Researcher: The target is a bacterial PilZ domain-containing protein: MRNITFSSAGIQNHRRDRRLSMLRLNLEADGIEYNSCDWGLGGIRVEGLIPDRKLDESLPIKGSGVRKEQYLFIEVMATIVRINEAEAETALRFDDLTAEDLDTLEALITGRRITA

The starting minibinder is: HNYELEAYNFLMGGASEILIRAYEAPNREEFDKIFDEVEKMIEAEKNPAMKSALLQVKERLEKYKEEQ

Modeller: Every structure and binding outcome here is a prediction, computed rather than measured.

Researcher: Does the binder substitution I20->S weaken or strengthen predicted binding?

Modeller: It weakens it greatly. In the starting design, I20 on helix 2 rests against the target's I109. With serine, the model cannot place the binder reliably, so there are no new contacts to read. A small polar side chain probably cannot replace that hydrophobic contact. The starting design remains the reference, the best so far.

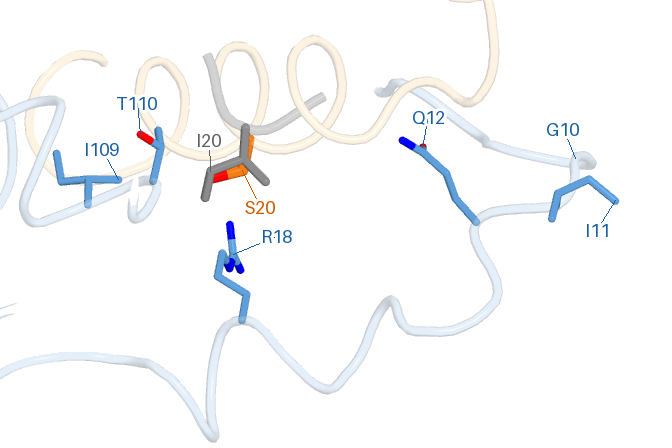
I20->S near the target's I109 and T110, with the old side chain gray, the new one orange and target residues blue. These views use one predicted model apiece and draw its polar contacts as dashes; the discussion ignores those that don't recur across predictions.

Researcher: How does L5->E look for binding?

Modeller: Promising: predicted binding improves. Neither leucine nor glutamate at this helix 1 position keeps a regular contact with the target, although the binder settles differently. The contacts don't explain the gain. Glutamate may simply suit an exposed site near the start of a helix, where negative charge is often favorable. This design becomes the reference.

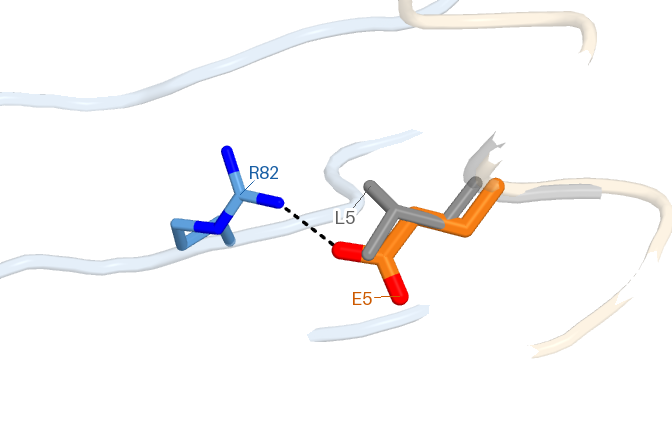
L5->E, shown with the target's R82.

Researcher: Does M12->W sacrifice binding strength?

Modeller: Yes, a great deal of it is predicted to go. The binder's M12, on helix 1, nestles among the target's D38, W39, G43 and I44. Tryptophan leaves the model without a trustworthy arrangement of the two proteins. I infer that its rigid double ring cannot fit where a slender, flexible methionine does.

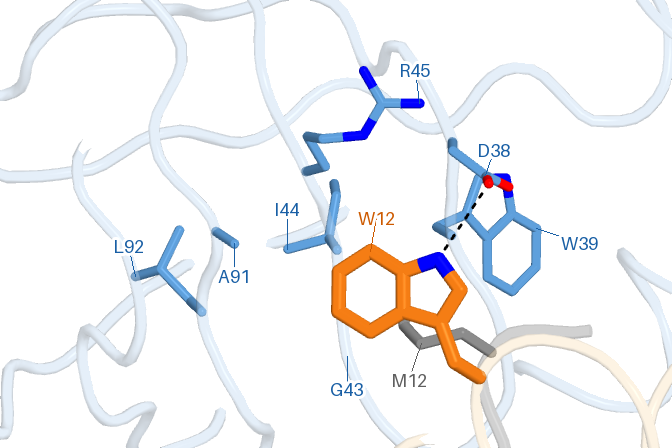
M12->W beside the target's D38, W39, G43 and I44.

Researcher: What is the expected affinity change for the Q56->M design?

Modeller: An increase. Position 56, on the binder's helix 4, lies against the target's L102 both before and after. The partner is the same, but methionine offers it a nonpolar end in place of a polar amide, which is probably a better match for leucine. The reference now carries L5->E + Q56->M.

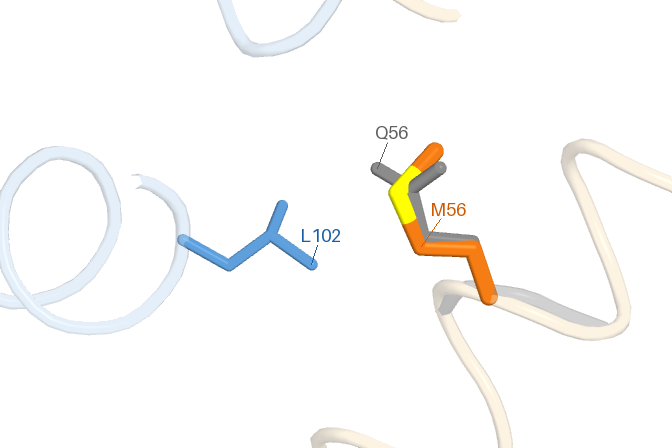
Q56->M beside the target's L102, with the old binder laid onto the new pose.

Researcher: Does M12->F weaken or strengthen binding?

Modeller: It weakens it sharply in the prediction. Phenylalanine still meets the target's D38, W39, G43 and I44, but loses the contact that methionine has with G42 in the reference. The binder moves, its L11 loses a backbone hydrogen bond to the target's G42, and its E17 comes near the target's like-charged D17. The ring seems to fit only by displacing the binder.

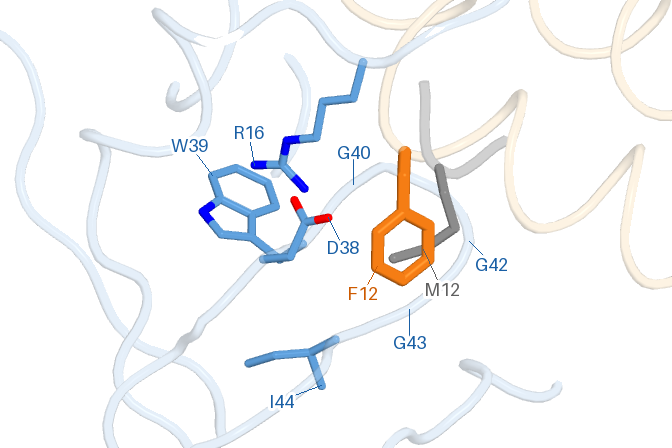
M12->F among the target's D38, W39, G42, G43 and I44.

Researcher: How does E17->L look for binding?

Modeller: Unremarkable, with predicted binding about the same. The binder's E17, on helix 2, only grazes the target's R16. Leucine lies against the target's D17 and L20 instead, but the binder shifts and its Y8 loses touch with the target's V81. The gain and loss may cancel, and the reference keeps E17.

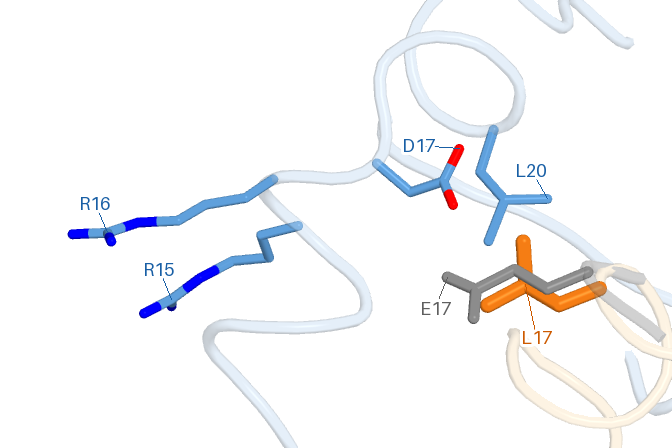
E17->L near the target's R16, D17 and L20.

Researcher: Does M12->P sacrifice binding strength?

Modeller: Yes, the predicted loss is large. Methionine reaches the target's D38, W39 and G42 through I44, whereas with proline no dependable complex emerges. Proline lacks that reach, and it also lacks the backbone NH that a helix uses for hydrogen bonding. It could therefore both empty the site and distort helix 1.

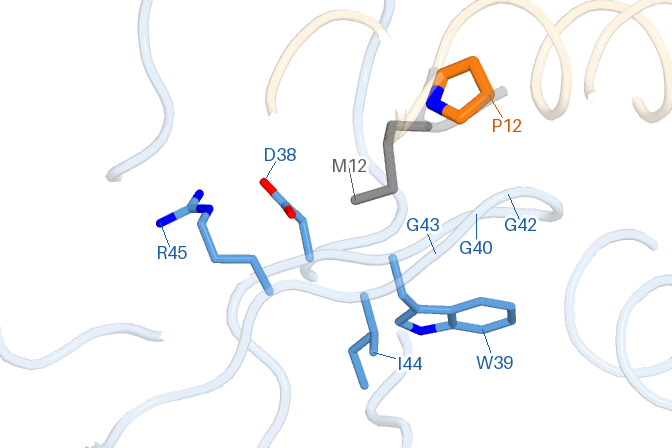
M12->P with the target's D38, W39, G42, G43 and I44.

Researcher: What is the expected affinity change for I20->Y?

Modeller: A large decrease. In the reference, the binder's I20 touches both L20 and I109 of the target. Tyrosine gives up both and leans on the target's T110 as the binder repositions. Binder L19 picks up target E106 and binder Y64 picks up target R112, but these don't compensate. The hydrophobic patch appears to suit a compact, branched side chain better than a long aromatic one.

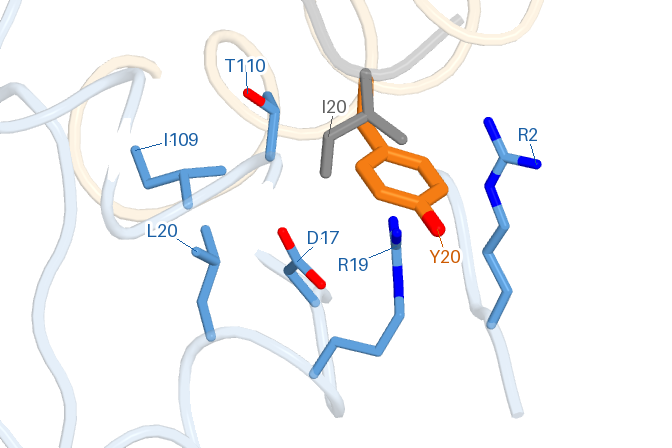
I20->Y near the target's L20, I109 and T110.

Researcher: Does I20->A weaken or strengthen binding?

Modeller: The model has it much weaker. Alanine loses the target's L20 and I109 and only brushes T110. Binder L19 and Y64 gain the same contacts as in the tyrosine design, while L19 also leaves the target's L41. Taken with serine and tyrosine, this suggests that position 20 needs the right size and shape as well as nonpolar character.

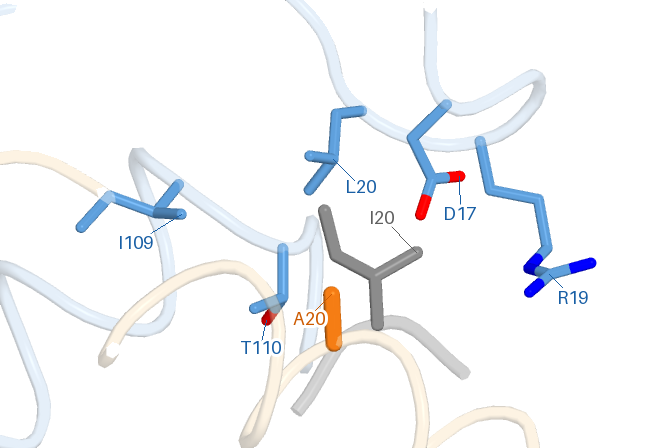
I20->A with the target's L20, I109 and T110.

Researcher: How does L19->E look for binding?

Modeller: Very poor; predicted binding deteriorates steeply. The binder's L19, on helix 2, sits against the target's L41, and with glutamate the binder's placement becomes uncertain. The likely cost is that of replacing a contact between two leucines with a charge, which is hard to strip of water beside a hydrophobic partner.

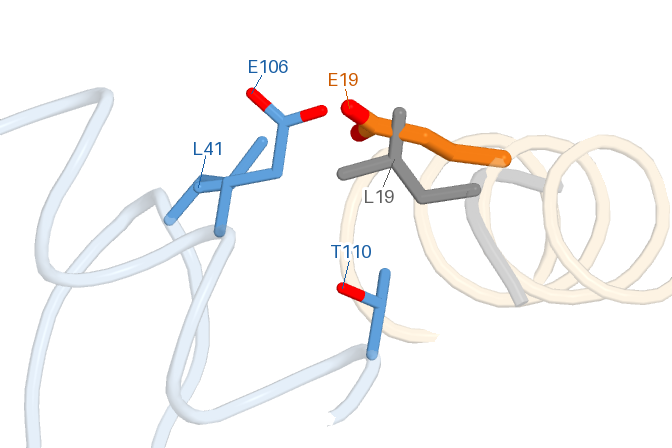
L19->E near the target's L41, E106 and T110, with the variant laid onto the earlier design's pose.

Researcher: Does E24->F sacrifice binding strength?

Modeller: Yes, heavily, according to the model. The binder's E24, on helix 2, has no consistent partner on the target, and phenylalanine just skims the target's T110. The binder nevertheless moves. Its Y64 gains packing and a hydrogen bond with the target's E106, but its Y8 loses the target's L92, and its E67 loses a salt bridge to the target's R112. The harm seems to be indirect.

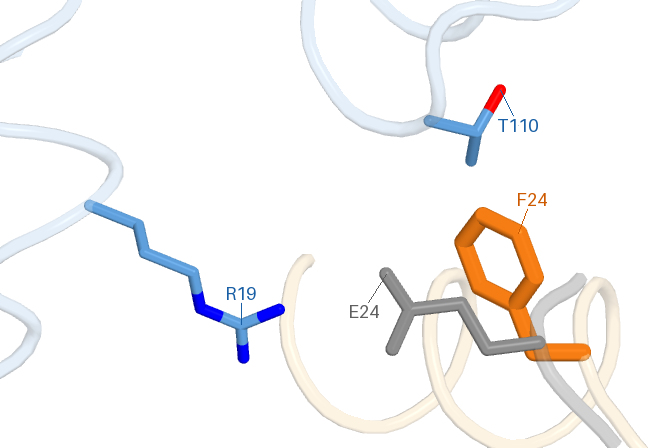
E24->F near the target's R19 and T110.

Researcher: What is the expected affinity change for L11->N?

Modeller: A steep decrease. The binder's L11, on helix 1, packs against the target's L41 and G42 and forms backbone hydrogen bonds with both. Asparagine keeps only the bond to L41 and the packing with G42. The binder shifts, and its Y8 comes away from the target's G42. Leucine's nonpolar side chain probably helps hold the two backbones in position, so even backbone bonds can depend on side-chain choice.

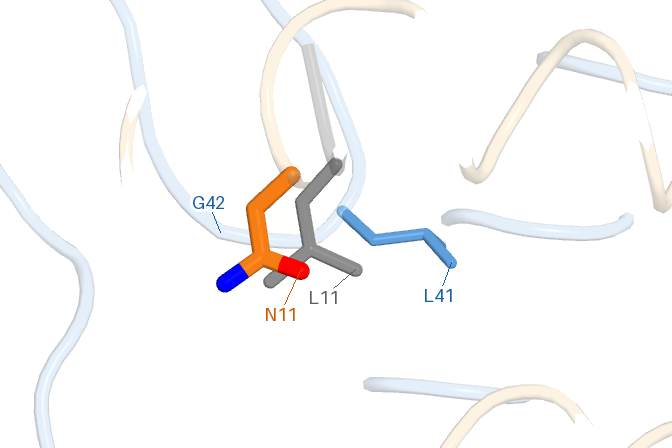
L11->N beside the target's L41 and G42.

Researcher: Does Y8->F weaken or strengthen binding?

Modeller: It is predicted to weaken it. The binder's Y8, on helix 1, lies against the target's G42, V81, L92 and R93 and hydrogen-bonds to the L92 backbone. Phenylalanine retains G42 and R93 but loses the bond and the contacts with V81 and L92. The two side chains differ only by a hydroxyl, so that group probably anchors the ring against the target's strand.

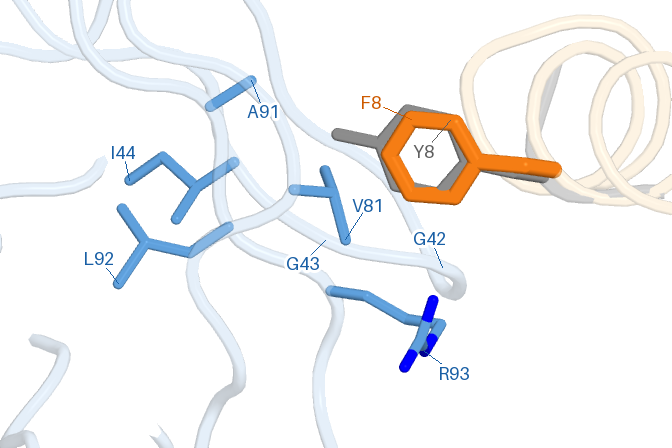
Y8->F among the target's G42, V81, L92 and R93.

Researcher: How does E24->P look for binding?

Modeller: Poor, with a large predicted drop. Neither residue has a lasting contact with the target, yet the binder is displaced. Its Y64 again gains packing and a hydrogen bond with the target's E106, while its M12 loses the target's D38 and its L19 loses the target's L41. Proline may disturb helix 2, although that cannot account for the loss with phenylalanine.

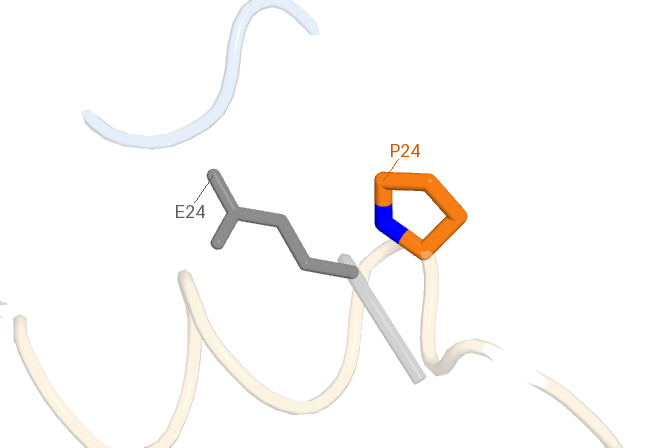
E24->P, with the old binder laid onto the new pose and no target residue close enough to draw.

Researcher: Does E17->N sacrifice binding strength?

Modeller: No, predicted strength is roughly preserved. Glutamate's glancing contact with the target's R16 gives way to equally light ones with the target's I11 and D17. With charged, nonpolar and neutral polar side chains all faring alike, binder position 17 looks like a tolerant edge of the interface. The reference is unchanged.

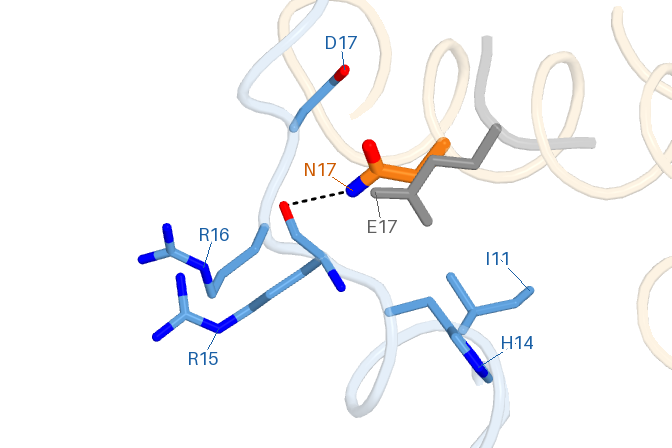
E17->N near the target's I11, R16 and D17.

Researcher: What is the expected affinity change for E24->I?

Modeller: A large decrease. Isoleucine, like glutamate, finds no regular partner on the target. The binder shifts and its Y64 once more packs and hydrogen-bonds with the target's E106, so that added bond is no sign of a better design. The contacts don't explain this loss. All three replacements trade a negative charge for a nonpolar side chain, so glutamate may matter through longer-range electrostatics or the binder's own stability.

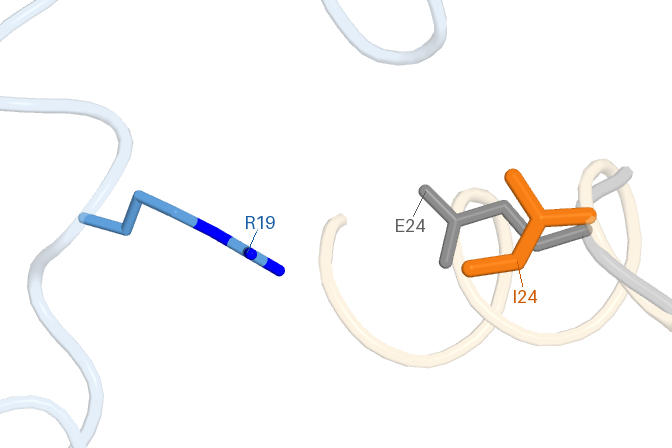
E24->I, shown with the target's R19.

Researcher: Does E5->V weaken or strengthen binding?

Modeller: It weakens it in the model. The binder sits differently, but position 5 has no persistent target contact with either residue, so any reason is tentative. Glutamate has now fared better than both leucine and valine, which fits a preference for a charged or polar side chain at an exposed site. The reference keeps E5.

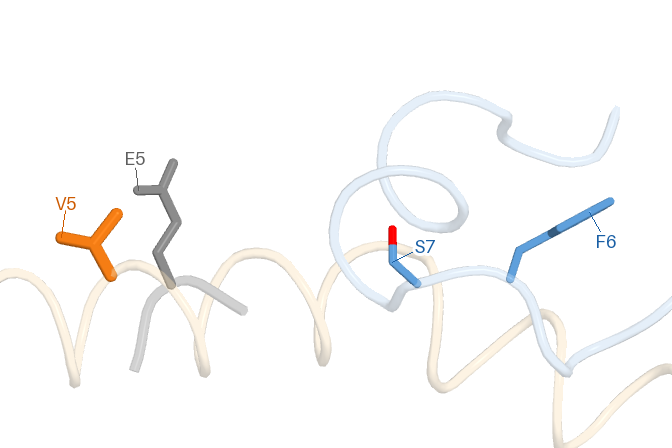
E5->V, shown with the target's F6 and S7.

Researcher: How does M56->G look for binding?

Modeller: Very poor; predicted binding falls a long way. Glycine has no side chain to reach the target's L102, so that contact disappears and the binder moves. Glycine may also loosen helix 4. The order of methionine, then glutamine, then glycine suggests that this position benefits from reaching L102, preferably with a nonpolar surface.

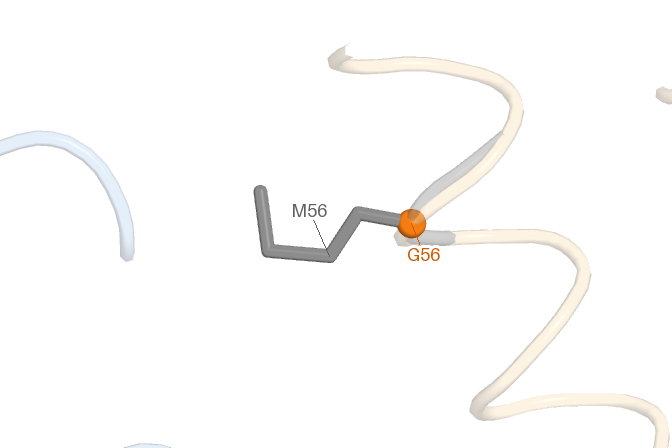
M56->G, with the old binder laid onto the new pose and no target residue close enough to draw.

Researcher: Which design comes out best overall?

Modeller: The one carrying L5->E + Q56->M. It is predicted to bind far better than the start, and its interface is modelled with confidence. Its sequence is: HNYEEEAYNFLMGGASEILIRAYEAPNREEFDKIFDEVEKMIEAEKNPAMKSALLMVKERLEKYKEEQ

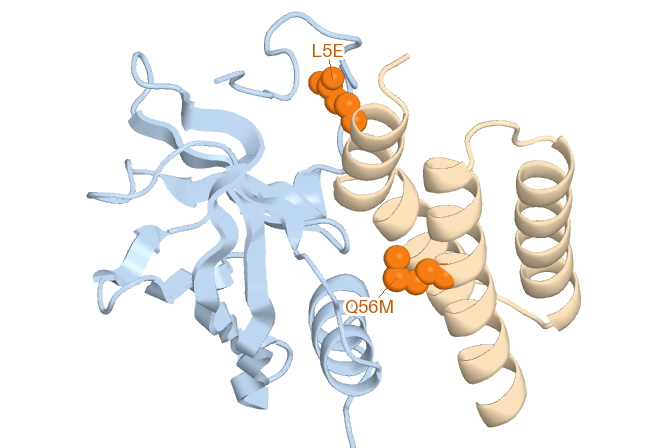
The whole final complex, with the target pale blue, the binder pale orange and the side chains that differ from the start as orange spheres.

Researcher: What does this target want from a binder?

Modeller: The predictions favor closely fitted, mostly nonpolar side chains on three binder helices. On helix 1, they favor tyrosine at 8 for its hydrogen bond to the target's L92 backbone, leucine at 11 against the target's L41 and G42, and flexible methionine at 12 beside the target's D38, W39 and G42 through I44. On helix 2, they favor leucine at 19 against the target's L41, and isoleucine at 20 against the target's L20 and I109. On helix 4, methionine at 56 suits the target's L102.

In the modelled complex, binder R60 also forms salt bridges with target D103 and E106, binder K63 with target D103, and binder E67 with target R112. Binder S16 touches target I109, and binder Y23 touches target T110 and R112. No substitution tests those positions, so their importance is unknown.

Binder position 17 tolerates the changes tried, while 5 and 24 do best with glutamate despite lacking direct contacts. The predictions argue against aromatic rings or proline at 12, small or aromatic residues at 20, polar replacements at 11 and 19, removing the hydroxyl at 8 or the side chain at 56, and nonpolar residues at 5 and 24.